The starting design is a 122-residue nanobody (VHH) that sits against a mostly helical surface of a tetratricopeptide repeat-containing protein from Arcicella. All structures and outcomes here are computed rather than measured, so read every effect on binding as a prediction.

Target sequence: MKNISGKETALQISSIQLLGQLCKEDYEKAMAIYQTKIDFLDECLKVCELNDYQTIFEEKEKYLTLHFMLKNC

Starting design: EVQLQASGGGFVQPGGSLRLSCAASGATFSDGFVGWFRQAPGKEREFVSAIESGGGDTHYYADSVKGRFTISRDNSKNTVYLQMNSLRAEDTATYYCAWSEVDPYLRSRFYWGQGTQVTVSS

The two are predicted to dock like this:
């Protein structure tokens, strides 16, 4: 079994927990940013010409992929 | 309260130029998109151009305006611009700007501005 000194473990856990809290705030903000970009591109897709659809859809798919990847990290 | 004010429309001859502005108040442009849409009388609204706000510079143009219109932004003024060159009668429409943002509760919000009229006629 691996043992870590109690003093080092407490400091490491506290630092990891603080970093996790800061990462959570950045994570939720990033998720919201991806969602707002998706929503805007959906409005574009509703009223774009057929020739423009694929280009806008590919950009939307980029943010859907980023949103999915971030959610599953 | 977020408000979008579009301006810069007017009457111009074919081949002429206009520059539209859309200024946001009540919020600072965050990461998202801002863009331009247009609607001619009796027709459905159509997409014209969009640009990332905040840190990105990704931008798009409808094929019908590509090479003639340029979208840009000035984040320090919370303003997006549409430089319209080589205008044609078919560009006659009310032009609307739109903006997406993340509100303080991390919700996606989408806003439309009031339109500005562009008329291209001899």
């Amino acid at each position: 079994m691996k043992n870590i000194s109690g003093k080092e473990t407490a400091l490491q856990i506290s630092s990891i927990q603080l970093l996790g809290q800061l990462c959570k705030e950045d994570y939720e903000k990033a998720m919201a940013i991806y969602q707002t970009k998706i929503d805007f591109l959906d409005e574009c897709l509703k009223v774009c010409e057929l020739n423009d659809y694929q280009t806008i859809f590919e950009e939307k798919e980029k943010y859907l992929t980023l949103h999915f990847m971030l959610k599953n990290c | 309260e977020v408000q979008l004010q579009a301006s810069g429309g007017g009457f111009v001859q074919p081949g002429g130029s206009l520059r539209l502005s859309c200024a946001a108040s009540g919020a600072t442009f965050s990461d998202g998109f801002v863009g331009w849409f247009r609607q001619a009388p009796g027709k459905e609204r159509e997409f014209v151009s969009a640009i990332e706000s905040g840190g990105g510079d990704t931008h798009y143009y409808a094929d019908s305006v590509k090479g003639r219109f340029t979208i840009s932004r000035d984040n320090s003024k919370n303003t997006v611009y549409l430089q319209m060159n080589s205008l044609r009668a078919e560009d006659t429409a009310t032009y609307y700007c739109a903006w997406s943002e993340v509100d303080p509760y991390l919700r996606s919000r989408f806003y439309w501005g009031q339109g500005t009229q562009v008329t291209v006629s001899s």

Residues are numbered sequentially along each chain, without an antibody scheme. The binder's F33, F37 and F47 cover a hydrophobic patch that includes target F40, L41, C44 and V47. CDR3 lies along the target helix from E28 to E43, with binder E101 and S108 hydrogen-bonded to target T36. Binder E52 forms a salt bridge with target K37, and binder Y60 hydrogen-bonds to target E59. Each mutant is made from, and compared with, the best design so far, called the reference.

What does F33R do in CDR1? It is predicted to destabilize the complex severely. The phenylalanine rests against target K37, F40, L41 and Y63, and arginine probably suits neither the hydrophobic residues nor the positive lysine. The mutant has no reliable pose, so its own contacts are unknown.

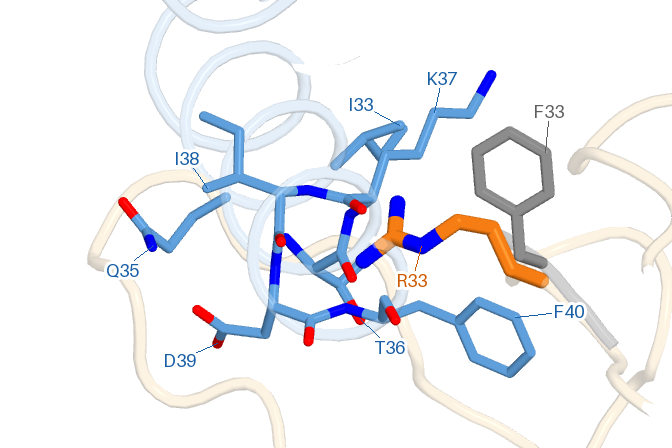
F33R laid onto the reference pose near target T36, K37 and F40, with the old side chain gray, the new one orange and target residues blue. These views use one predicted model apiece and draw its polar contacts as dashes; a bond that most other predictions lack is treated as absent in the text.

How does F33D/T58H fare? Predicted binding is greatly reduced, and the binder's placement is uncertain. Aspartate replaces the ring with a short, charged group, while the original T58 in CDR2 only grazes target E59. Losing the ring seems the likelier cause, though neither edit is isolated.

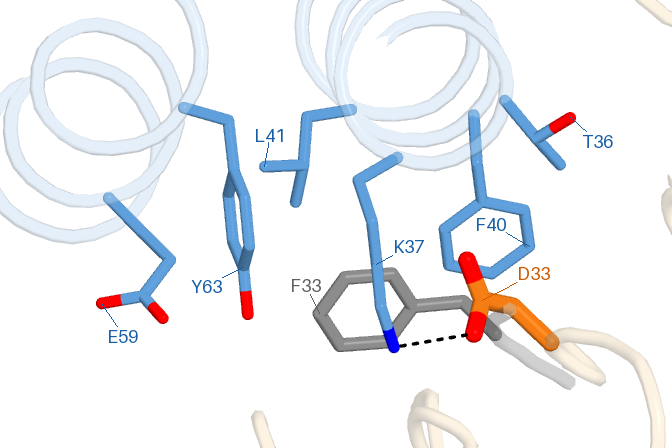
F33D with target K37, F40, L41 and Y63.

What about S100L/V102I in CDR3? This mutant is predicted to bind far worse. In the reference, S100 meets target F40, and V102 fits against target A32, I33 and T36. Either larger side chain may crowd the helix, but there is no dependable model to confirm it.

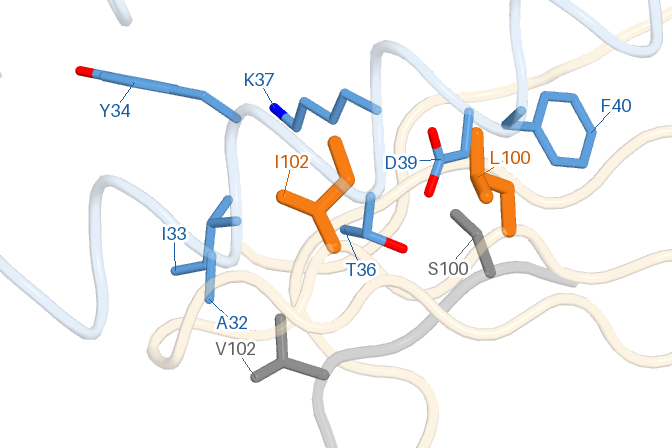
S100L/V102I on the reference pose, beside target A32, I33, T36 and F40.

What follows from R109Y/F110Y, further along CDR3? The pair is expected to reduce affinity sharply and leaves the pose unresolved. R109 hardly reaches target T36, whereas F110 lies against target F40 and E43. An added hydroxyl may fit poorly there, or the lost positive charge may matter near this acidic stretch.

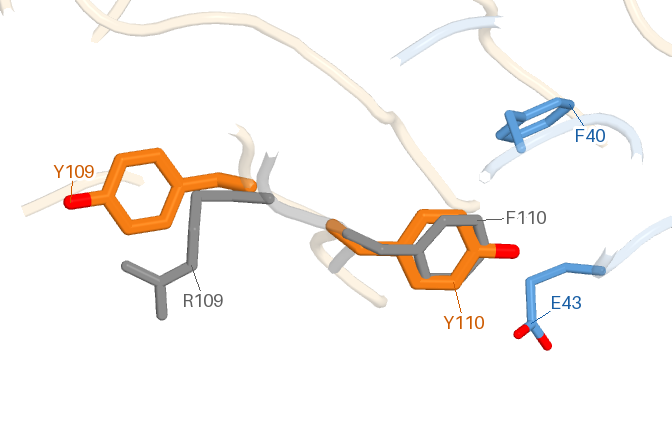
R109Y/F110Y with target F40 and E43.

How does the complex respond to G35D in CDR1? The edit is predicted to destabilize it greatly. Glycine makes only glancing contact with target F40. No trustworthy pose emerges, but aspartate would plausibly force both bulk and charge against that ring.

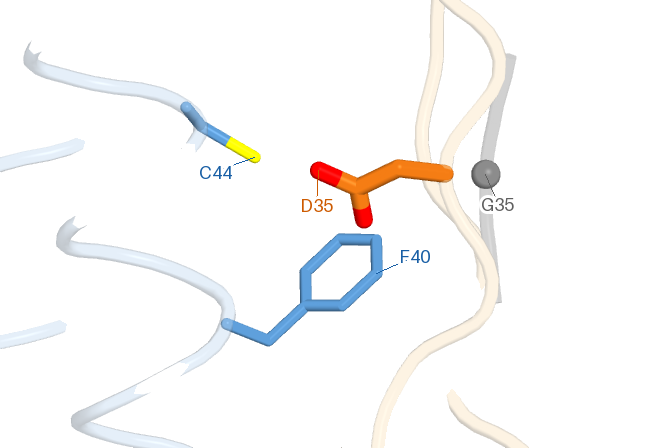
G35D on the reference pose, near target F40 and C44.

And A98F, at the base of CDR3? It is predicted to diminish binding steeply, with no clear placement for the binder. Alanine just brushes target F40, and that light contact may not mean there is room for a ring.

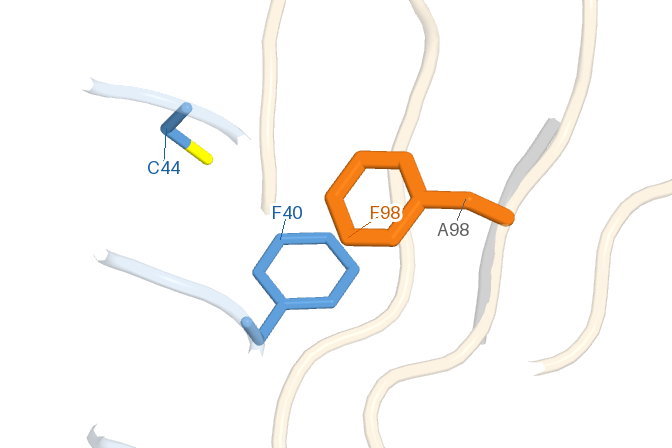
A98F overlaid on the reference pose, with target F40 and C44.

What happens with F33A/V102P? Predicted binding is much reduced, and the new contacts cannot be assigned. Alanine removes the ring that covers target F40 and L41, while proline constrains the CDR3 backbone where valine meets target A32, I33 and T36. Either could be responsible.

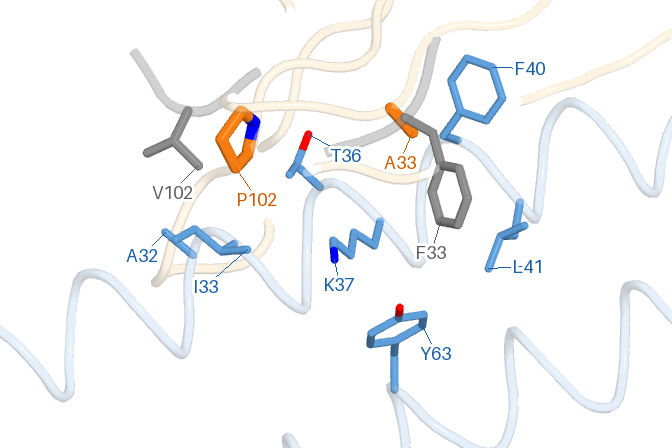
F33A/V102P on the reference pose, with target I33, T36, F40 and L41.

What is the effect of G35L/F110W? It is expected to reduce affinity heavily. Both positions border target F40 and both gain bulk, so crowding is a reasonable guess, although the mutant's pose is too uncertain to show it.

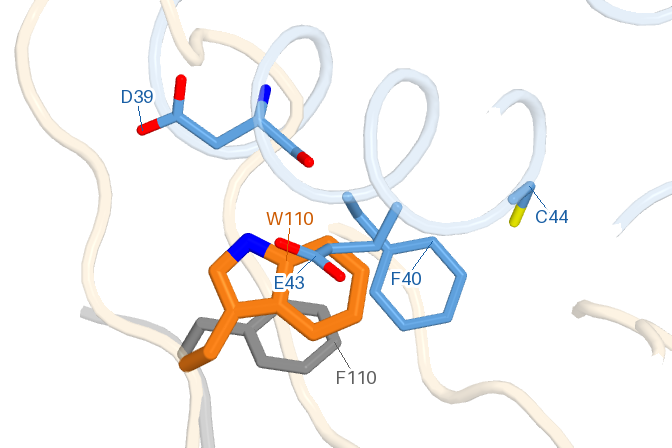
F110W on the reference pose, near target F40 and E43.

How does D31Y/F110L compare? It is predicted to bind better and becomes the reference. In CDR1, Y31 keeps the aspartate's contact with target I33 and adds a backbone hydrogen bond to target K37. L110 stays against target E43 but gives up F40, and binder S64 gains a hydrogen bond to target E49. Tyrosine may suit the nonpolar isoleucine better than a carboxylate does, but the credit cannot be divided between the edits.

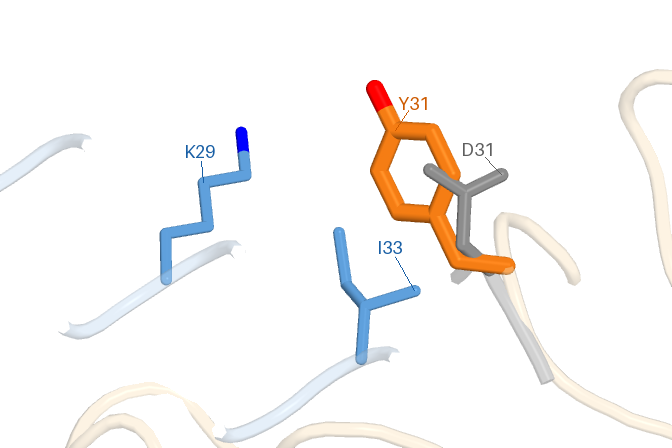
D31Y with target K29 and I33.

What does E52T/S108M do? It is predicted to destabilize the complex badly, leaving no reliable pose. Threonine in CDR2 cannot keep the salt bridge to target K37, and methionine in CDR3 lacks the hydroxyl with which serine can bond to target T36 and D39. Either polar loss could account for the result.

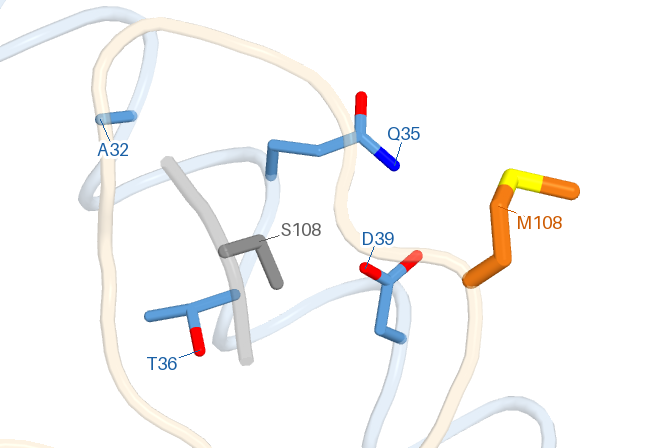
S108M on the reference pose, beside target Q35, T36 and D39.

What about the adjacent edits F33D/V34M? The mutant is predicted to bind far worse and cannot be placed with confidence. F33 here contacts target K37, F40 and L41, while V34 only skims F40. Aspartate at binder position 33 has now fared poorly with different partners, which points toward it as the cause.

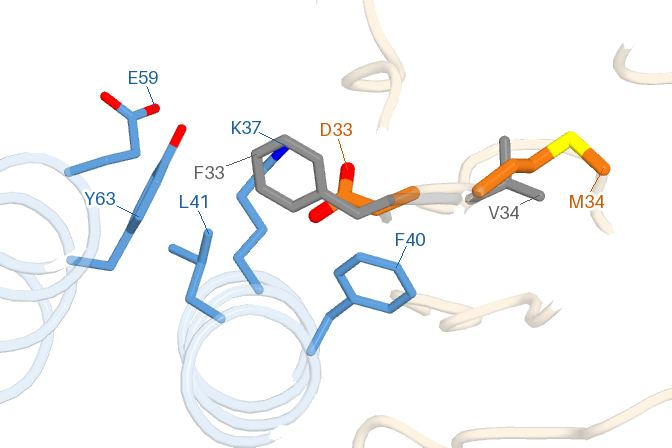
F33D/V34M on the reference pose, with target K37, F40 and L41.

How does F33I, a hydrophobic exchange, fare? Predicted binding is greatly reduced, with the pose in doubt. Hydrophobicity alone appears insufficient: branched isoleucine probably cannot cover target K37, F40 and L41 as the flat ring does.

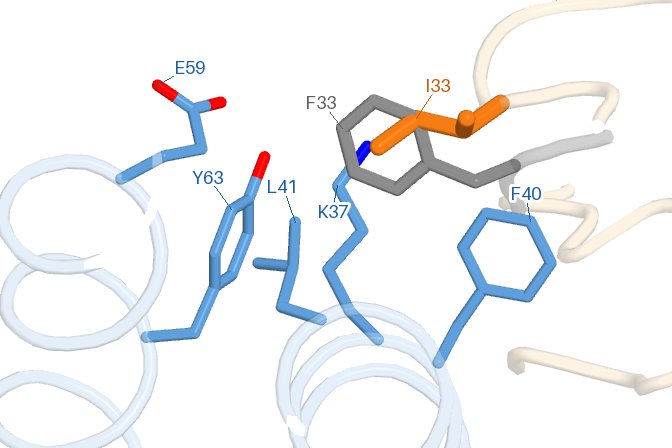
F33I with target K37, F40, L41 and Y63.

What comes of G35A? It is predicted to diminish binding sharply and yields no convincing pose. Even a methyl group seems unwelcome here, suggesting either tight space near target F40 or a binder backbone that needs glycine.

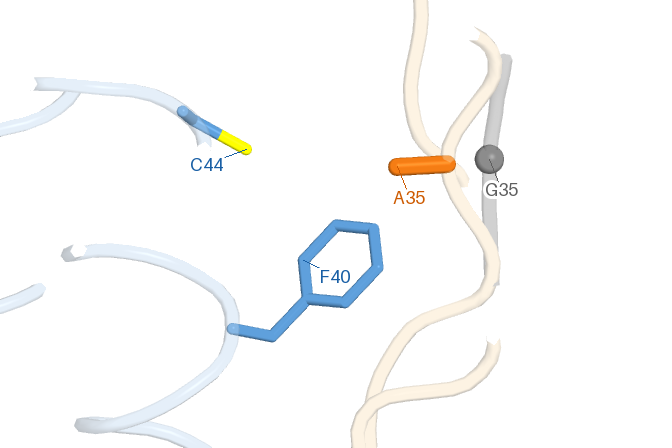
G35A laid onto the reference pose, near target F40 and C44.

And L106F/S108Y in CDR3? This pair is expected to reduce affinity greatly. L106 lies against target E28 and K29, and S108 sits close to target Q35 while bonding to T36 and D39. The rings might push the loop off the helix, though their positions are uncertain.

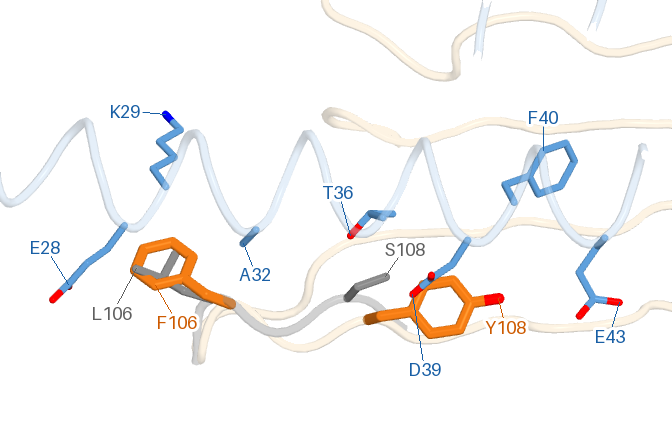
L106F/S108Y with target E28, K29, T36 and D39.

What does P104V do in the same loop? It is predicted to boost binding and is carried forward. Neither proline nor valine touches the target consistently, so contacts do not explain the gain. A change in loop shape or flexibility is one possibility.

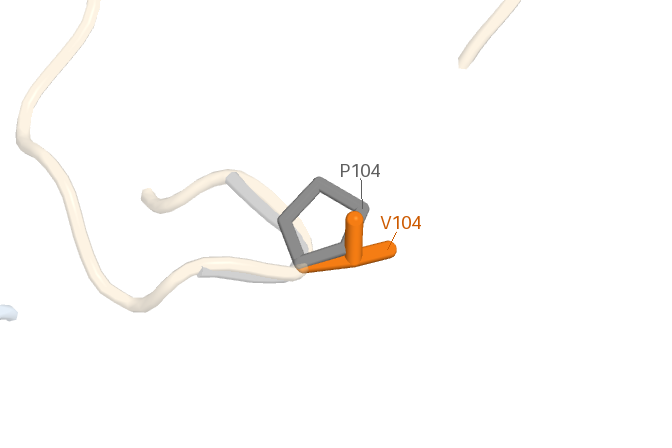
P104V, with no target residue close enough to be drawn.

How does E52L/Y105S turn out? It is predicted to bind much worse, without a settled pose. Leucine cannot form the salt bridge to target K37, which makes it a natural suspect. Y105 has no lasting target contact, but it could support the shape of CDR3.

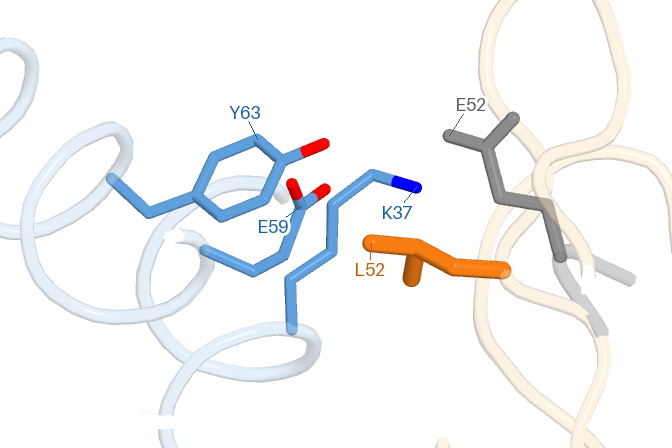
E52L on the reference pose, near target K37, E59 and Y63.

What happens with E101V/V102P? Predicted binding is greatly reduced. P102 keeps valine's contacts with target A32, I33 and T36, but V101 loses the backbone hydrogen bond to T36 and scarcely reaches it. Binder S100 also loses its bond to target T36, and binder Y31 loses its packing against target K29 and its bond to K37. Binder L110 gains contact with target F40, apparently too little to offset the disturbed hydrogen bonds.

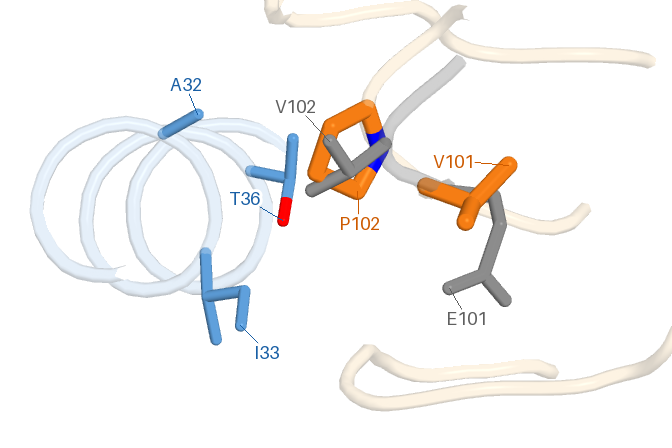
E101V/V102P with target A32, I33 and T36.

What is the effect of A50F/T58Q in CDR2? The pair is expected to enhance affinity, and this mutant becomes the reference. Alanine meets only target F40, whereas F50 also reaches L41 and C44. Q58 turns a marginal contact with target E59 into a hydrogen bond. Binder F33 regains target Y63, and binder D63 no longer has its charge close to target D52. Fuller hydrophobic packing and the longer polar side chain may both contribute.

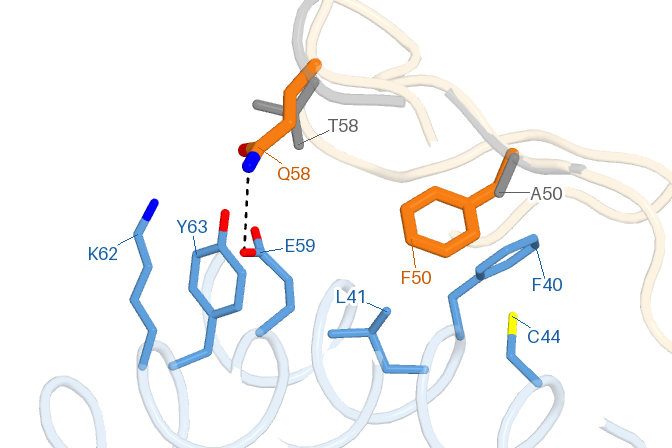
A50F/T58Q with target F40, L41, C44 and E59.

Which design is best overall? It carries D31Y/A50F/T58Q/P104V/F110L and is predicted to bind far better than the start, with a confidently modeled interface.

Final design: EVQLQASGGGFVQPGGSLRLSCAASGATFSYGFVGWFRQAPGKEREFVSFIESGGGDQHYYADSVKGRFTISRDNSKNTVYLQMNSLRAEDTATYYCAWSEVDVYLRSRLYWGQGTQVTVSS

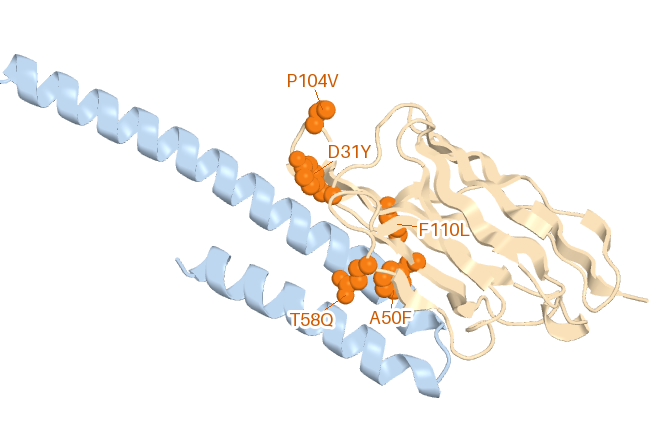
The final complex, with the target pale blue, the binder pale orange and side chains that differ from the start as orange spheres.

What does this target want from a binder? The predictions favor aromatic cover for the patch around target F40, L41, C44 and V47, supplied by binder F33, F50 and the unedited framework residues F37 and F47. Around it they favor polar partners: binder E52 for target K37, Q58 and Y60 for target E59, and Y31, which bonds to target K29 and lies against I33. In CDR3, they favor small hydrogen-bonding serines at 100 and 108, an intact backbone bond from 101 to target T36, and aliphatic side chains at 102, 104, 106 and 110. Many of these preferences rest on paired edits and remain tentative.

The clearest things to avoid are a charged or aliphatic replacement for binder F33, a side chain at G35 and a ring at A98. Added bulk near target F40 depends on position: it belongs to a favored design at binder position 50, but is strongly disfavored at 35 and 98.